The target is the molybdopterin synthase sulfur carrier subunit from Bacteria.

Target sequence: MSRIAARGMITVDVRFFAVLRERAGGERRRVELPGGSTVAALRAHLRERLPELPEGYAVAVGRAYAASEHVLEDGDEVALIPPVSGG

Starting antibody Fv, heavy and light chains, each numbered sequentially from its first residue: VH: QVQLVQSGAEVKKPGASVKVSCKASGYNFANSLINWVRQAPGQGLEWMGWIFPGFGITNYAQKVQGRVTMTADTSTSTAYMDLRSLRSDDTAVYYCARQPLRSEGESLLPFAVWGQGTTVTVSS VL: DIVMTQTPLSLSVTPGQPASISCKSSQSLVNKFGKNLLYWYLQKPGQPPQLLIYEASNRASGVPDRFSGSGSGTDFTLKISRVEAEDVGIYYCMQAVDEAYTFGQGTKVEIK

Modelled complex:
């Protein structure tokens, strides 16, 4: 079994919903990450670039919520959603 | 200010290994790439690969694949390039260089800031 | 790997005169967003390389306006409108469109 070849860069399309749009300064942001990067890497990038974003948002890839260990793929559409508050 | 400071010169025999360090300051080390580039005496620049320190992801140039290992220690903000099975044609100055990750609206700058270089001499 | 070919490999210029360096790539350097990922670096004697031009035509911070980059696709040019003594060194083009970054062979610029 051969080793997986070295990877280049991927681009994901981040979408900001509700109050997150204002904190991000827009509705969308393309983000470039190394291939093999996870949702955790995206969170770290966004925290550095967009310090006004709250840390408690949920992440969805495609139509499903994604854990921090989820591996991103080139062209993924990634939604950032504020948590639902009770009350 | 962004700075990359590399370890000192090395003299090695063929068959040995060398590990060059690159200590970064002035930016979030975990969230940027570190590239390694070498230059043999009187020759051009040759890209060797990069590492994404926060997540340990690497991309090696085909010519050095199998002989190189790039690592990083985020607690000390230091990247390392380990080249094994040295040959005389590995004699070169080795540079590290920062590549910021980018978002929409930002330009790609693969070698934004360079270290001072580390001379590695391989001779019998 | 994308092959980068520079011409000329060496040139000797009278101070105050223009210089022009060509860089040709074996395949297009336009990425999926329409950007030409072509870069020019200058390596002055005894120094690490320094960025002059990014994404084909943009001057890096602090680079004098006598330096200009142009071209697209596979054919690129660096021009120095009036060469000065401090411009001596080796000029490299480099592509960043592929997984493996590659440099041209370099063009040595000398005075007189």
């Amino acid at each position: 079994m051969s080793r997986i070849a070295a990877r280049g860069m991927i681009t994901v399309d981040v979408r900001f919903f509700a109050v997150l749009r204002e904190r991000a300064g827009g509705e969308r942001r393309r983000v470039e990450l190394p291939g093999g990067s996870t949702v955790a890497a995206l969170r770290a990038h966004l925290r550095e670039r967009l310090p006004e974003l709250p840390e408690g948002y949920a992440v969805a890839v495609g139509r499903a919520y994604a854990a921090s260990e989820h591996v991103l793929e080139d062209g993924d559409e990634v939604a950032l959603i504020p948590p639902v508050s009770g009350g | 200010q962004v700075q990359l400071v590399q370890s000192g010169a090395e003299v090695k025999k063929p068959g040995a290994s060398v590990k060059v360090s690159c200590k970064a300051s002035g930016y979030n080390f975990a969230n940027s790439l570190i590239n390694w580039v070498r230059q043999a005496p009187g020759q051009g620049l040759e890209w060797m690969g990069w590492i994404f320190p926060g997540f340990g992801i690497t991309n090696y140039a085909q010519k050095v694949q199998g002989r190189v290992t790039m690592t990083a220690d985020t607690s000390t903000s230091t990247a390392y390039m380990d080249l094994r099975s040295l040959r005389s044609d590995d004699t070169a100055v080795y540079y590290c260089a920062r590549q910021p990750l980018r978002s929409e609206g930002e330009s790609l700058l693969p070698f934004a800031v360079w270290g001072q270089g580390t001379t590695v001499t391989v001779s019998s | 790997d994308i092959v980068m070919t520079q011409t000329p490999l060496s040139l000797s210029v009278t101070p105050g005169q223009p210089a022009s360096i060509s860089c040709k790539s074996s395949q297009s350097l336009v990425n999926k967003f329409g950007k030409n990922l072509l870069y020019w670096y200058l390596q002055k004697p005894g120094q690490p390389p320094q960025l002059l031009i990014y994404e084909a035509s943009n001057r890096a911070s602090g680079v004098p306006d006598r330096f200009s980059g142009s071209g697209s696709g596979t054919d690129f040019t660096l021009k120095i409108s009036r060469v000065e003594a401090e411009d001596v060194g080796i000029y490299y083009c480099m592509q960043a469109v592929d997984e493996a970054y590659t440099f041209g062979q370099g063009t040595k610029v000398e005075i007189k």

Every structure and every effect on binding described here was calculated by computer, and none was measured in a laboratory.

Step 1: heavy N31Y and E104Q

Two heavy-chain mutations were made together: N to Y at position 31, in CDR-H1, and E to Q at position 104, in CDR-H3. The pair is predicted to destabilize the complex relative to the starting design, which remained the working design. N31 had made hydrogen bonds to the backbone of target A44 and to target E48. Y31 still lay against both residues but made neither bond. E104 had rested on target R30, with hydrogen bonds to its backbone. Q104 kept the backbone-to-backbone bond there, while its side chain moved over to R29. A likely factor is charge, since glutamine lacks the negative charge that suits an arginine-rich stretch, but the two mutations were not separated.

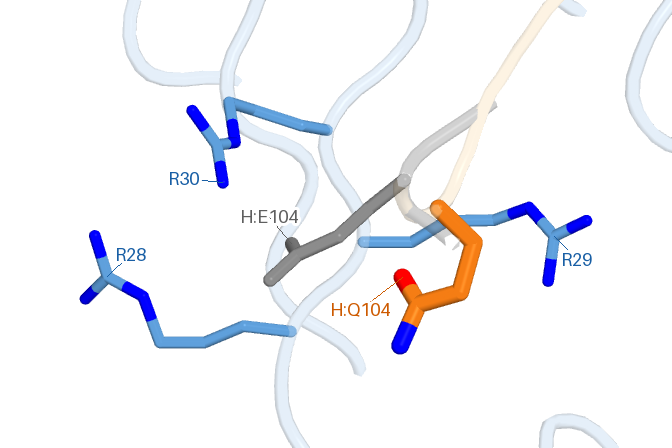
Heavy E104Q in close-up, with the old side chain in gray, the new one in orange and target residues R28, R29 and R30 in blue. Here and below, any dashes link polar atoms that lie close in one sampled model; the text goes by what most predictions agree on, which may be fewer bonds.

Step 2: heavy F52W and light F33Q

This step joined F to W at heavy position 52, in CDR-H2, with F to Q at light position 33, in CDR-L1. Predicted binding was much reduced, and the working design stayed as it was. Heavy F52 had sat against target P34 and A41, and light F33 against target T11 and R30. With both changed, the model could not place either new side chain reliably, so there are no new contacts to interpret. Tryptophan is bulkier than phenylalanine and may not have fitted beside P34 and A41, but the result belongs to the pair.

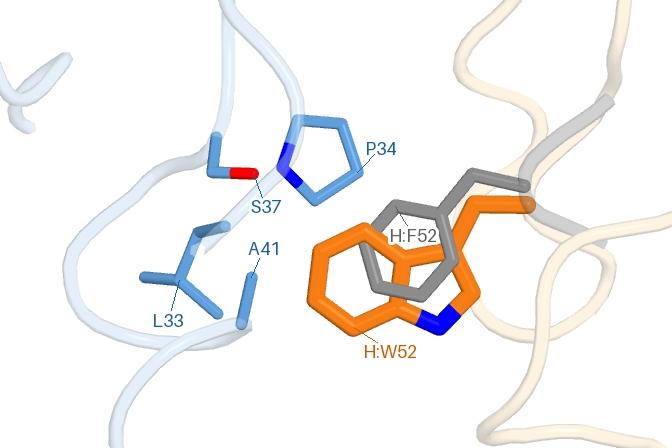
Heavy F52W in close-up, with target residues L33, P34, S37 and A41.

Step 3: heavy F55P and T58S

Both mutations fell in CDR-H2 of the heavy chain: F to P at position 55 and T to S at position 58. The double variant came out behind the working design in the prediction and was not carried forward. F55 had covered target A40 and A41, whereas P55 had only a marginal contact with A41. S58 gained a hydrogen bond to target S2 and backbone-to-backbone bonds with R3 and A5. Nearby, heavy I57 left P34 and S37 for R3 and A5, and heavy L101 lost its contact with P34. Proline is smaller than phenylalanine and has no aromatic ring, so it probably covered the alanines less well. The new bonds around S58 did not make up the difference.

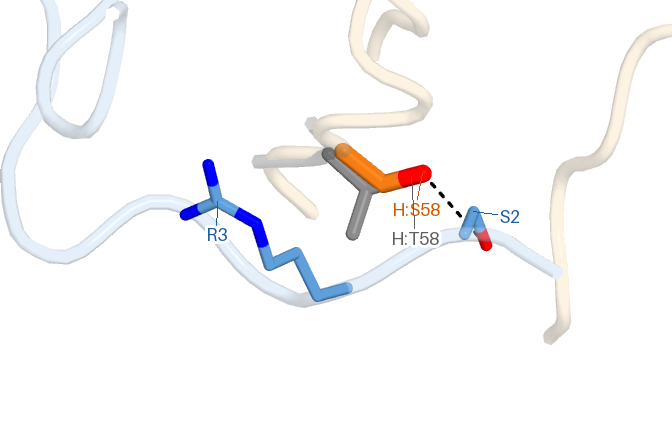
Heavy T58S in close-up, with target residues S2 and R3.

Step 4: heavy L101P and R102T

Two neighbors in CDR-H3 of the heavy chain changed together, L to P at position 101 and R to T at position 102. The pair is expected to be a far weaker binder, so the working design was kept. L101 had rested on target P34, with its backbone hydrogen-bonded to target R49. R102 had formed a salt bridge and a backbone-to-backbone bond with target E32. In the variant the antibody settled in a different pose, with P101 against target P82 and T102 only grazing V19, P82 and P83. Threonine is uncharged and cannot replace the salt bridge to E32, which may have contributed. This step alone cannot say which mutation mattered more.

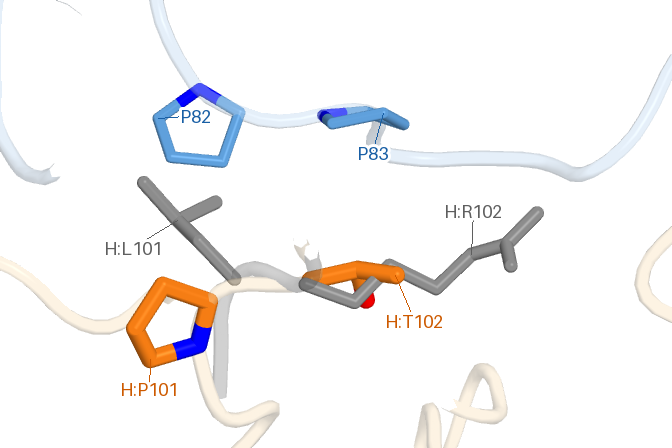
Heavy L101P and R102T in close-up, the old binder laid onto the new pose, with target residues P82 and P83.

Step 5: heavy N59R and L101Y

Here N became R at heavy position 59, in CDR-H2, and L became Y at heavy position 101, in CDR-H3. The variant is predicted to destabilize the complex strongly, and the working design did not change. N59 had made a hydrogen bond to the backbone of target R7, and L101 had held its place by P34 and R49. Neither replacement was given a trustworthy position by the model. Arginine at 59 would bring a positive charge close to R7, itself positive, which could be one source of trouble. Tyrosine at 101 cannot be excluded as another.

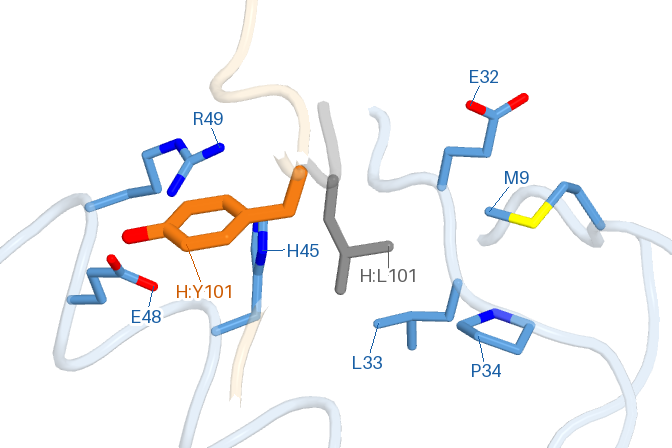
Heavy L101Y in close-up, the variant laid onto the earlier design's pose, with target residues M9, E32, L33, P34, H45, E48 and R49.

Step 6: heavy L101P

The L to P mutation at heavy position 101 was now made alone. Predicted binding was again greatly reduced, and the working design stood. As in step 4, the antibody took up a different pose, in which P101 met target P82 and the contacts of L101 with P34 and R49 were gone. This isolates the effect: proline at 101 is enough for a large predicted loss, even with R102 intact. Proline's smaller side chain may fill the leucine's place poorly.

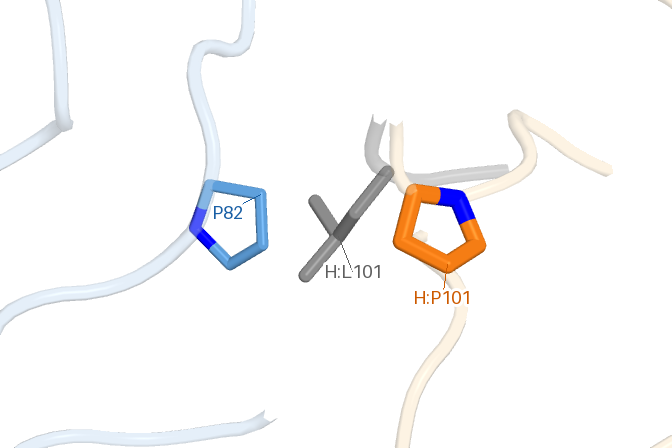
Heavy L101P in close-up, the old binder laid onto the new pose, with target residue P82.

Step 7: light F33E

F was replaced by E at light position 33, in CDR-L1. This variant came out ahead in the prediction and became the new working design. F33 had lain against target T11 and R30. E33 lost that contact and sat near target E32, a residue of like charge, which looks unfavorable by itself. Elsewhere, heavy E104 gained a salt bridge with target R30 while losing its side-chain hydrogen bond to that residue's backbone. Heavy L101 moved from P34 to H45, and heavy S103 lost a hydrogen bond to H45. One possible reason for the gain is that added negative charge suits the area around R29 and R30, although E33 bonded to neither. The contacts do not settle the matter.

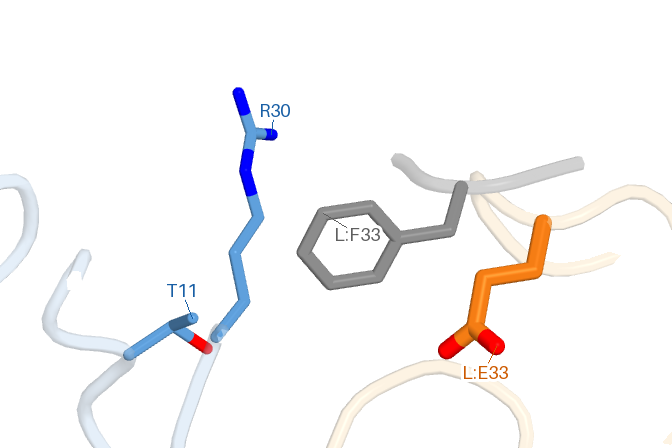
Light F33E in close-up, with target residues T11 and R30.

Step 8: heavy L101G

In the new working design, L was changed to G at heavy position 101. The variant is expected to be a much weaker binder and was set aside. L101 had been resting on target H45, its backbone bonded to R49, while G101 held no lasting contact with the target. The pose shifted, and three other heavy-chain contacts disappeared: N28 with E48, L33 with M9, and I57 with S37. Glycine has no side chain to fill the space left by leucine, which probably loosened this part of the interface.

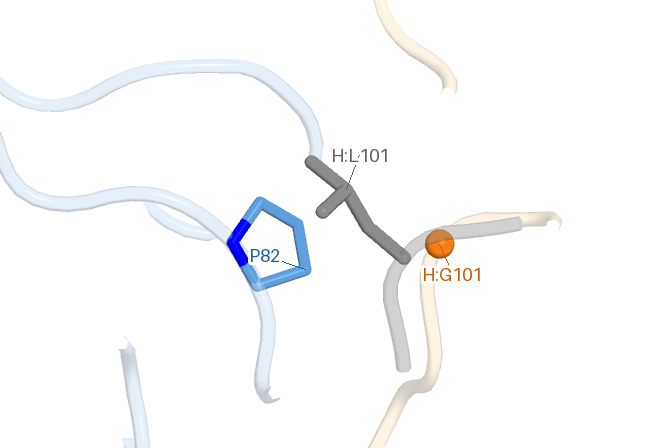
Heavy L101G in close-up, the old binder laid onto the new pose, with target residue P82.

Step 9: light Y101F

Y was changed to F at light position 101, in CDR-L3, a mutation that removes only a hydroxyl group. Predicted binding was reduced, and the working design was retained. Both side chains rested against target R7, so the listed contacts do not explain the loss. The missing polar hydroxyl may matter, but no hydrogen bond from it was seen in the model.

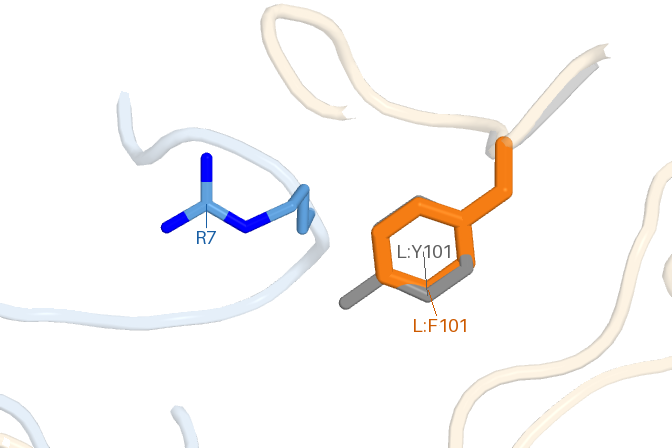
Light Y101F in close-up, with target residue R7.

Step 10: heavy S103V

S was replaced by V at heavy position 103, in CDR-H3. Predicted binding was essentially unchanged, and the variant was not adopted. S103 had touched target R29 and hydrogen-bonded to it. V103 turned instead to target V31 and R49. Heavy E106 lost a salt bridge with R29, and light E33 no longer sat close to E32. Valine's nonpolar contact with V31 may have offset the polar contacts that were lost.

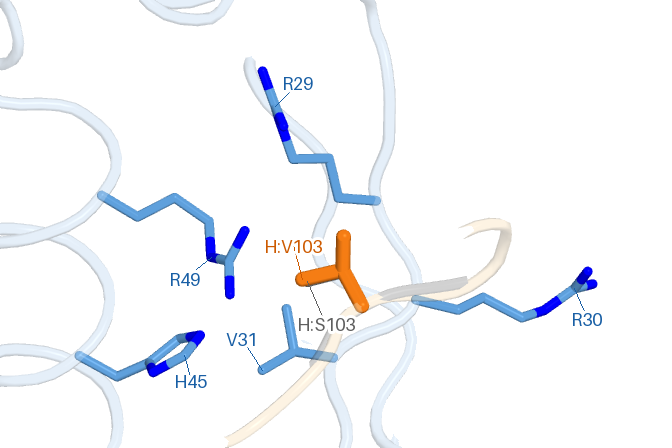
Heavy S103V in close-up, with target residues R29, R30, V31, H45 and R49.

Step 11: light A96L

At light position 96, in CDR-L3, A gave way to L. The prediction showed no real difference, and the working design was left as it was. The backbone of A96 had bonded to target R7, but L96 kept no stable contact. Heavy N59 and the backbone of heavy Y60 gained hydrogen bonds to R7, and heavy F52 gained contact with A41. Against that, heavy N28 lost E48, L33 lost M9 and L101 lost H45. These gains and losses may roughly cancel.

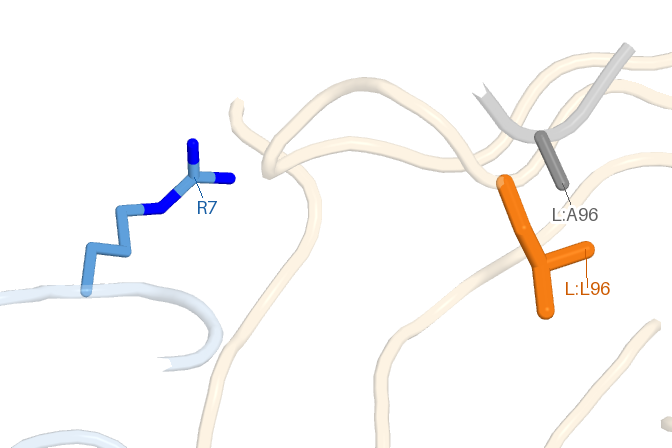
Light A96L in close-up, with target residue R7.

Step 12: heavy L101V

Heavy position 101 was changed from L to V, a slightly smaller nonpolar residue. The complex is predicted to be strongly destabilized, and the working design stayed in place. Yet V101 still touched target H45, and its backbone still bonded to R49. Heavy N28 lost E48 and L33 exchanged M9 for P34, but the same losses of E48 and M9 accompanied an unchanged prediction in step 11. The contact list therefore does not account for the size of the drop. Valine's shorter side chain may fill the site less completely.

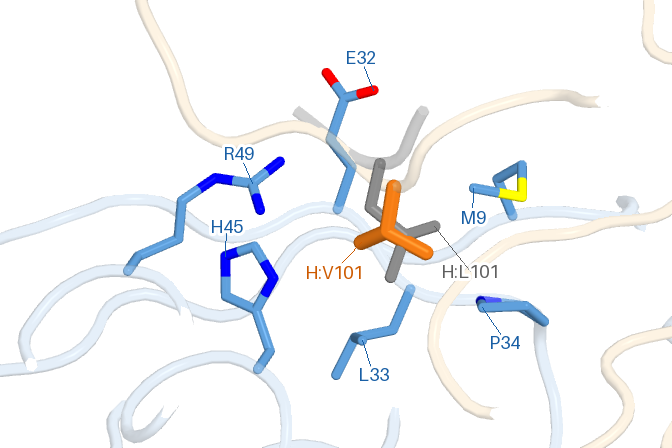
Heavy L101V in close-up, with target residues M9, E32, L33, P34, H45 and R49.

Step 13: light Y101V

Light position 101 changed once more, this time from Y to V. The variant fell far behind the working design in the prediction and was dropped. Y101 had lain against target R7, and V101 made no firm contact at all. Heavy L101 moved from H45 to P34, and heavy S103 and E104 gained hydrogen bonds to H45 and to the backbone of R30, without rescuing the prediction. Phenylalanine, which kept the contact with R7, had cost less in step 9, so the aromatic ring itself appears to be valuable here.

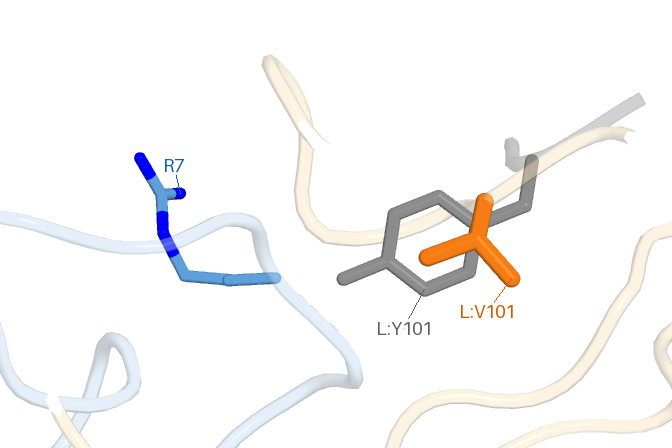
Light Y101V in close-up, with target residue R7.

Step 14: heavy F55I and S103I

Two heavy-chain residues became I together: F55 in CDR-H2 and S103 in CDR-H3. The double variant is predicted to be a weaker binder, and the working design was kept. I55 touched target S37 and gave up A40 and A41. I103 rested on R29, V31 and R49 but lost the hydrogen bond to R29, and heavy E106 lost its salt bridge there. Because valine at 103 had been nearly neutral, the loss of the aromatic ring at 55 is a reasonable suspect, though not an isolated one.

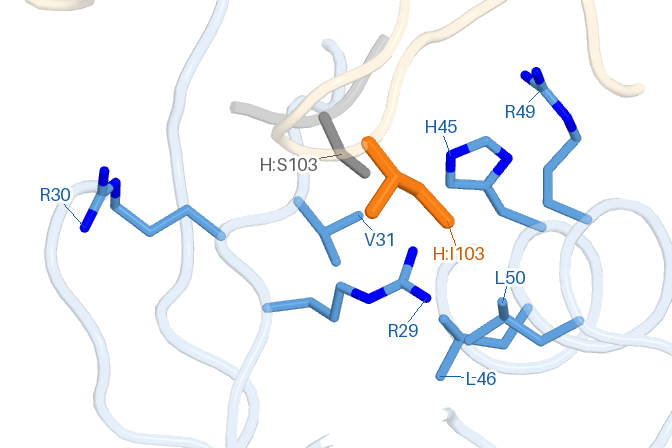
Heavy S103I in close-up, with target residues R29, R30, V31, H45, L46, R49 and L50.

Step 15: heavy S103D and light E99D

S became D at heavy position 103, in CDR-H3, and E became D at light position 99, in CDR-L3. Predicted binding was improved, and the double variant became the working design. D103 formed salt bridges with target R29 and R49, made a hydrogen bond to H45 and touched V31. D99 rested on target G8, where E99 had only brushed A6 and R7. Heavy N59 gained contact with R7, and E106 gave up its salt bridge with R29. A negative charge between two arginines is a natural fit and may explain much of the gain, but the contribution of E99D was not tested separately.

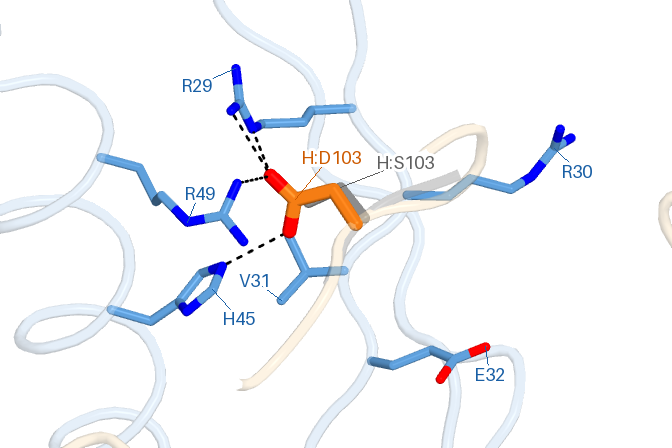
Heavy S103D in close-up, with target residues R29, R30, V31, E32, H45 and R49.

Step 16: heavy N28D

N was changed to D at heavy position 28, in CDR-H1. The prediction was far worse, and the working design did not move. N28 had rested against target E48, whereas D28 formed a salt bridge with target R21 as the pose shifted. Heavy N31 lost its hydrogen bonds to E48 and the backbone of A44, and N59 lost contact with R7. The new negative charge was probably unwelcome beside E48, and one new salt bridge did not compensate.

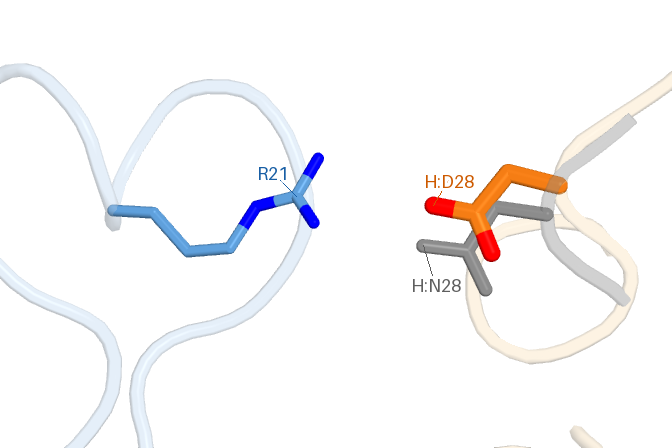
Heavy N28D in close-up, the old binder laid onto the new pose, with target residue R21.

Step 17: heavy I57F and L101K

The heavy chain received I to F at position 57, in CDR-H2, and L to K at position 101, in CDR-H3. The pair is predicted to destabilize the complex severely, and it was not carried forward. F57 kept the contacts of I57 with target P34, G36 and S37. K101 even gained a salt bridge with E48 and a hydrogen bond to H45. However, the pose shifted, and heavy N28, N31 and R102 each lost a contact. Exchanging a nonpolar side chain for a charged one at 101 may be the cause, but the mutations were not separated.

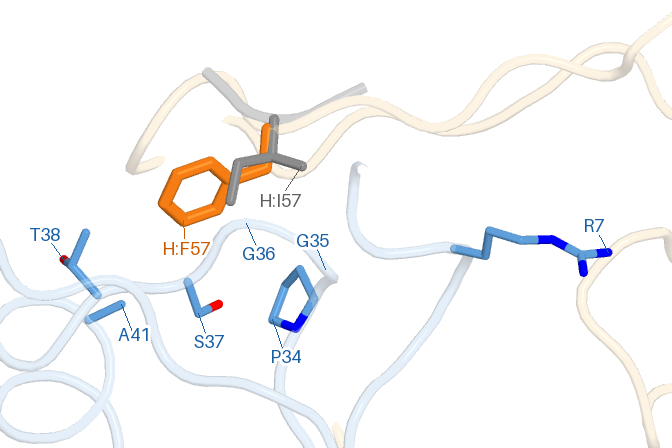
Heavy I57F in close-up, with target residues R7, P34, G35, G36, S37, T38 and A41.

The overall best

The working design from step 15 finished as the overall best and is predicted to bind better than the starting design. It carries light F33E, heavy S103D and light E99D.

Final antibody Fv, heavy and light chains: VH: QVQLVQSGAEVKKPGASVKVSCKASGYNFANSLINWVRQAPGQGLEWMGWIFPGFGITNYAQKVQGRVTMTADTSTSTAYMDLRSLRSDDTAVYYCARQPLRDEGESLLPFAVWGQGTTVTVSS VL: DIVMTQTPLSLSVTPGQPASISCKSSQSLVNKEGKNLLYWYLQKPGQPPQLLIYEASNRASGVPDRFSGSGSGTDFTLKISRVEAEDVGIYYCMQAVDDAYTFGQGTKVEIK

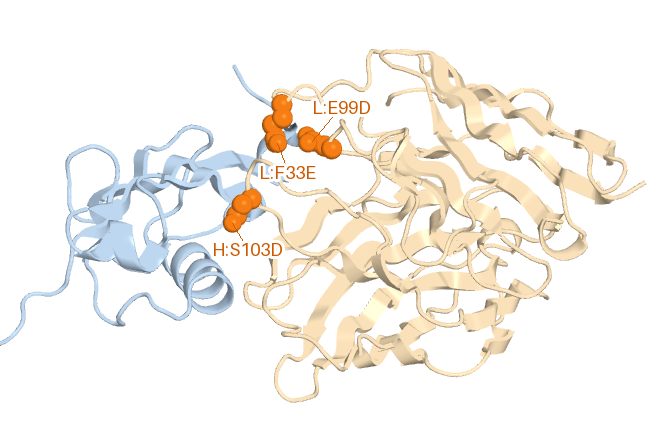
The whole final complex, with the target in pale blue, the binder in pale orange and the side chains that differ from the start as orange spheres.

What this target wants from a binder

The predictions favor negative charge in heavy CDR-H3 facing the target's arginines. In the final model D103 pairs with R29 and R49, E104 with R30, and E106 with R49. Valine at 103 was neutral, so a nonpolar residue is tolerated there, but aspartate arrived with the better result, alongside E99D. R102 supplies the opposite charge for target E32, and its only replacement, threonine, was tested together with a harmful mutation.

Heavy position 101 calls for leucine. Proline, glycine and valine each brought a large predicted loss alone, and tyrosine and lysine did so in pairs. In CDR-H2, the predictions favor aromatic rings at F52 and F55, against P34 and the alanines A40 and A41, though every test there was paired. Light Y101 is best kept: phenylalanine was worse and valine much worse.

In CDR-H1, uncharged polar residues suit the area near E48 and A44. Aspartate at 28 should be avoided, and tyrosine at 31 looks doubtful. Light position 33 does not need its phenylalanine, since glutamate was predicted to be better. The broader lesson is that a new contact, even a salt bridge, does not guarantee a gain if the rest of the interface shifts to make it.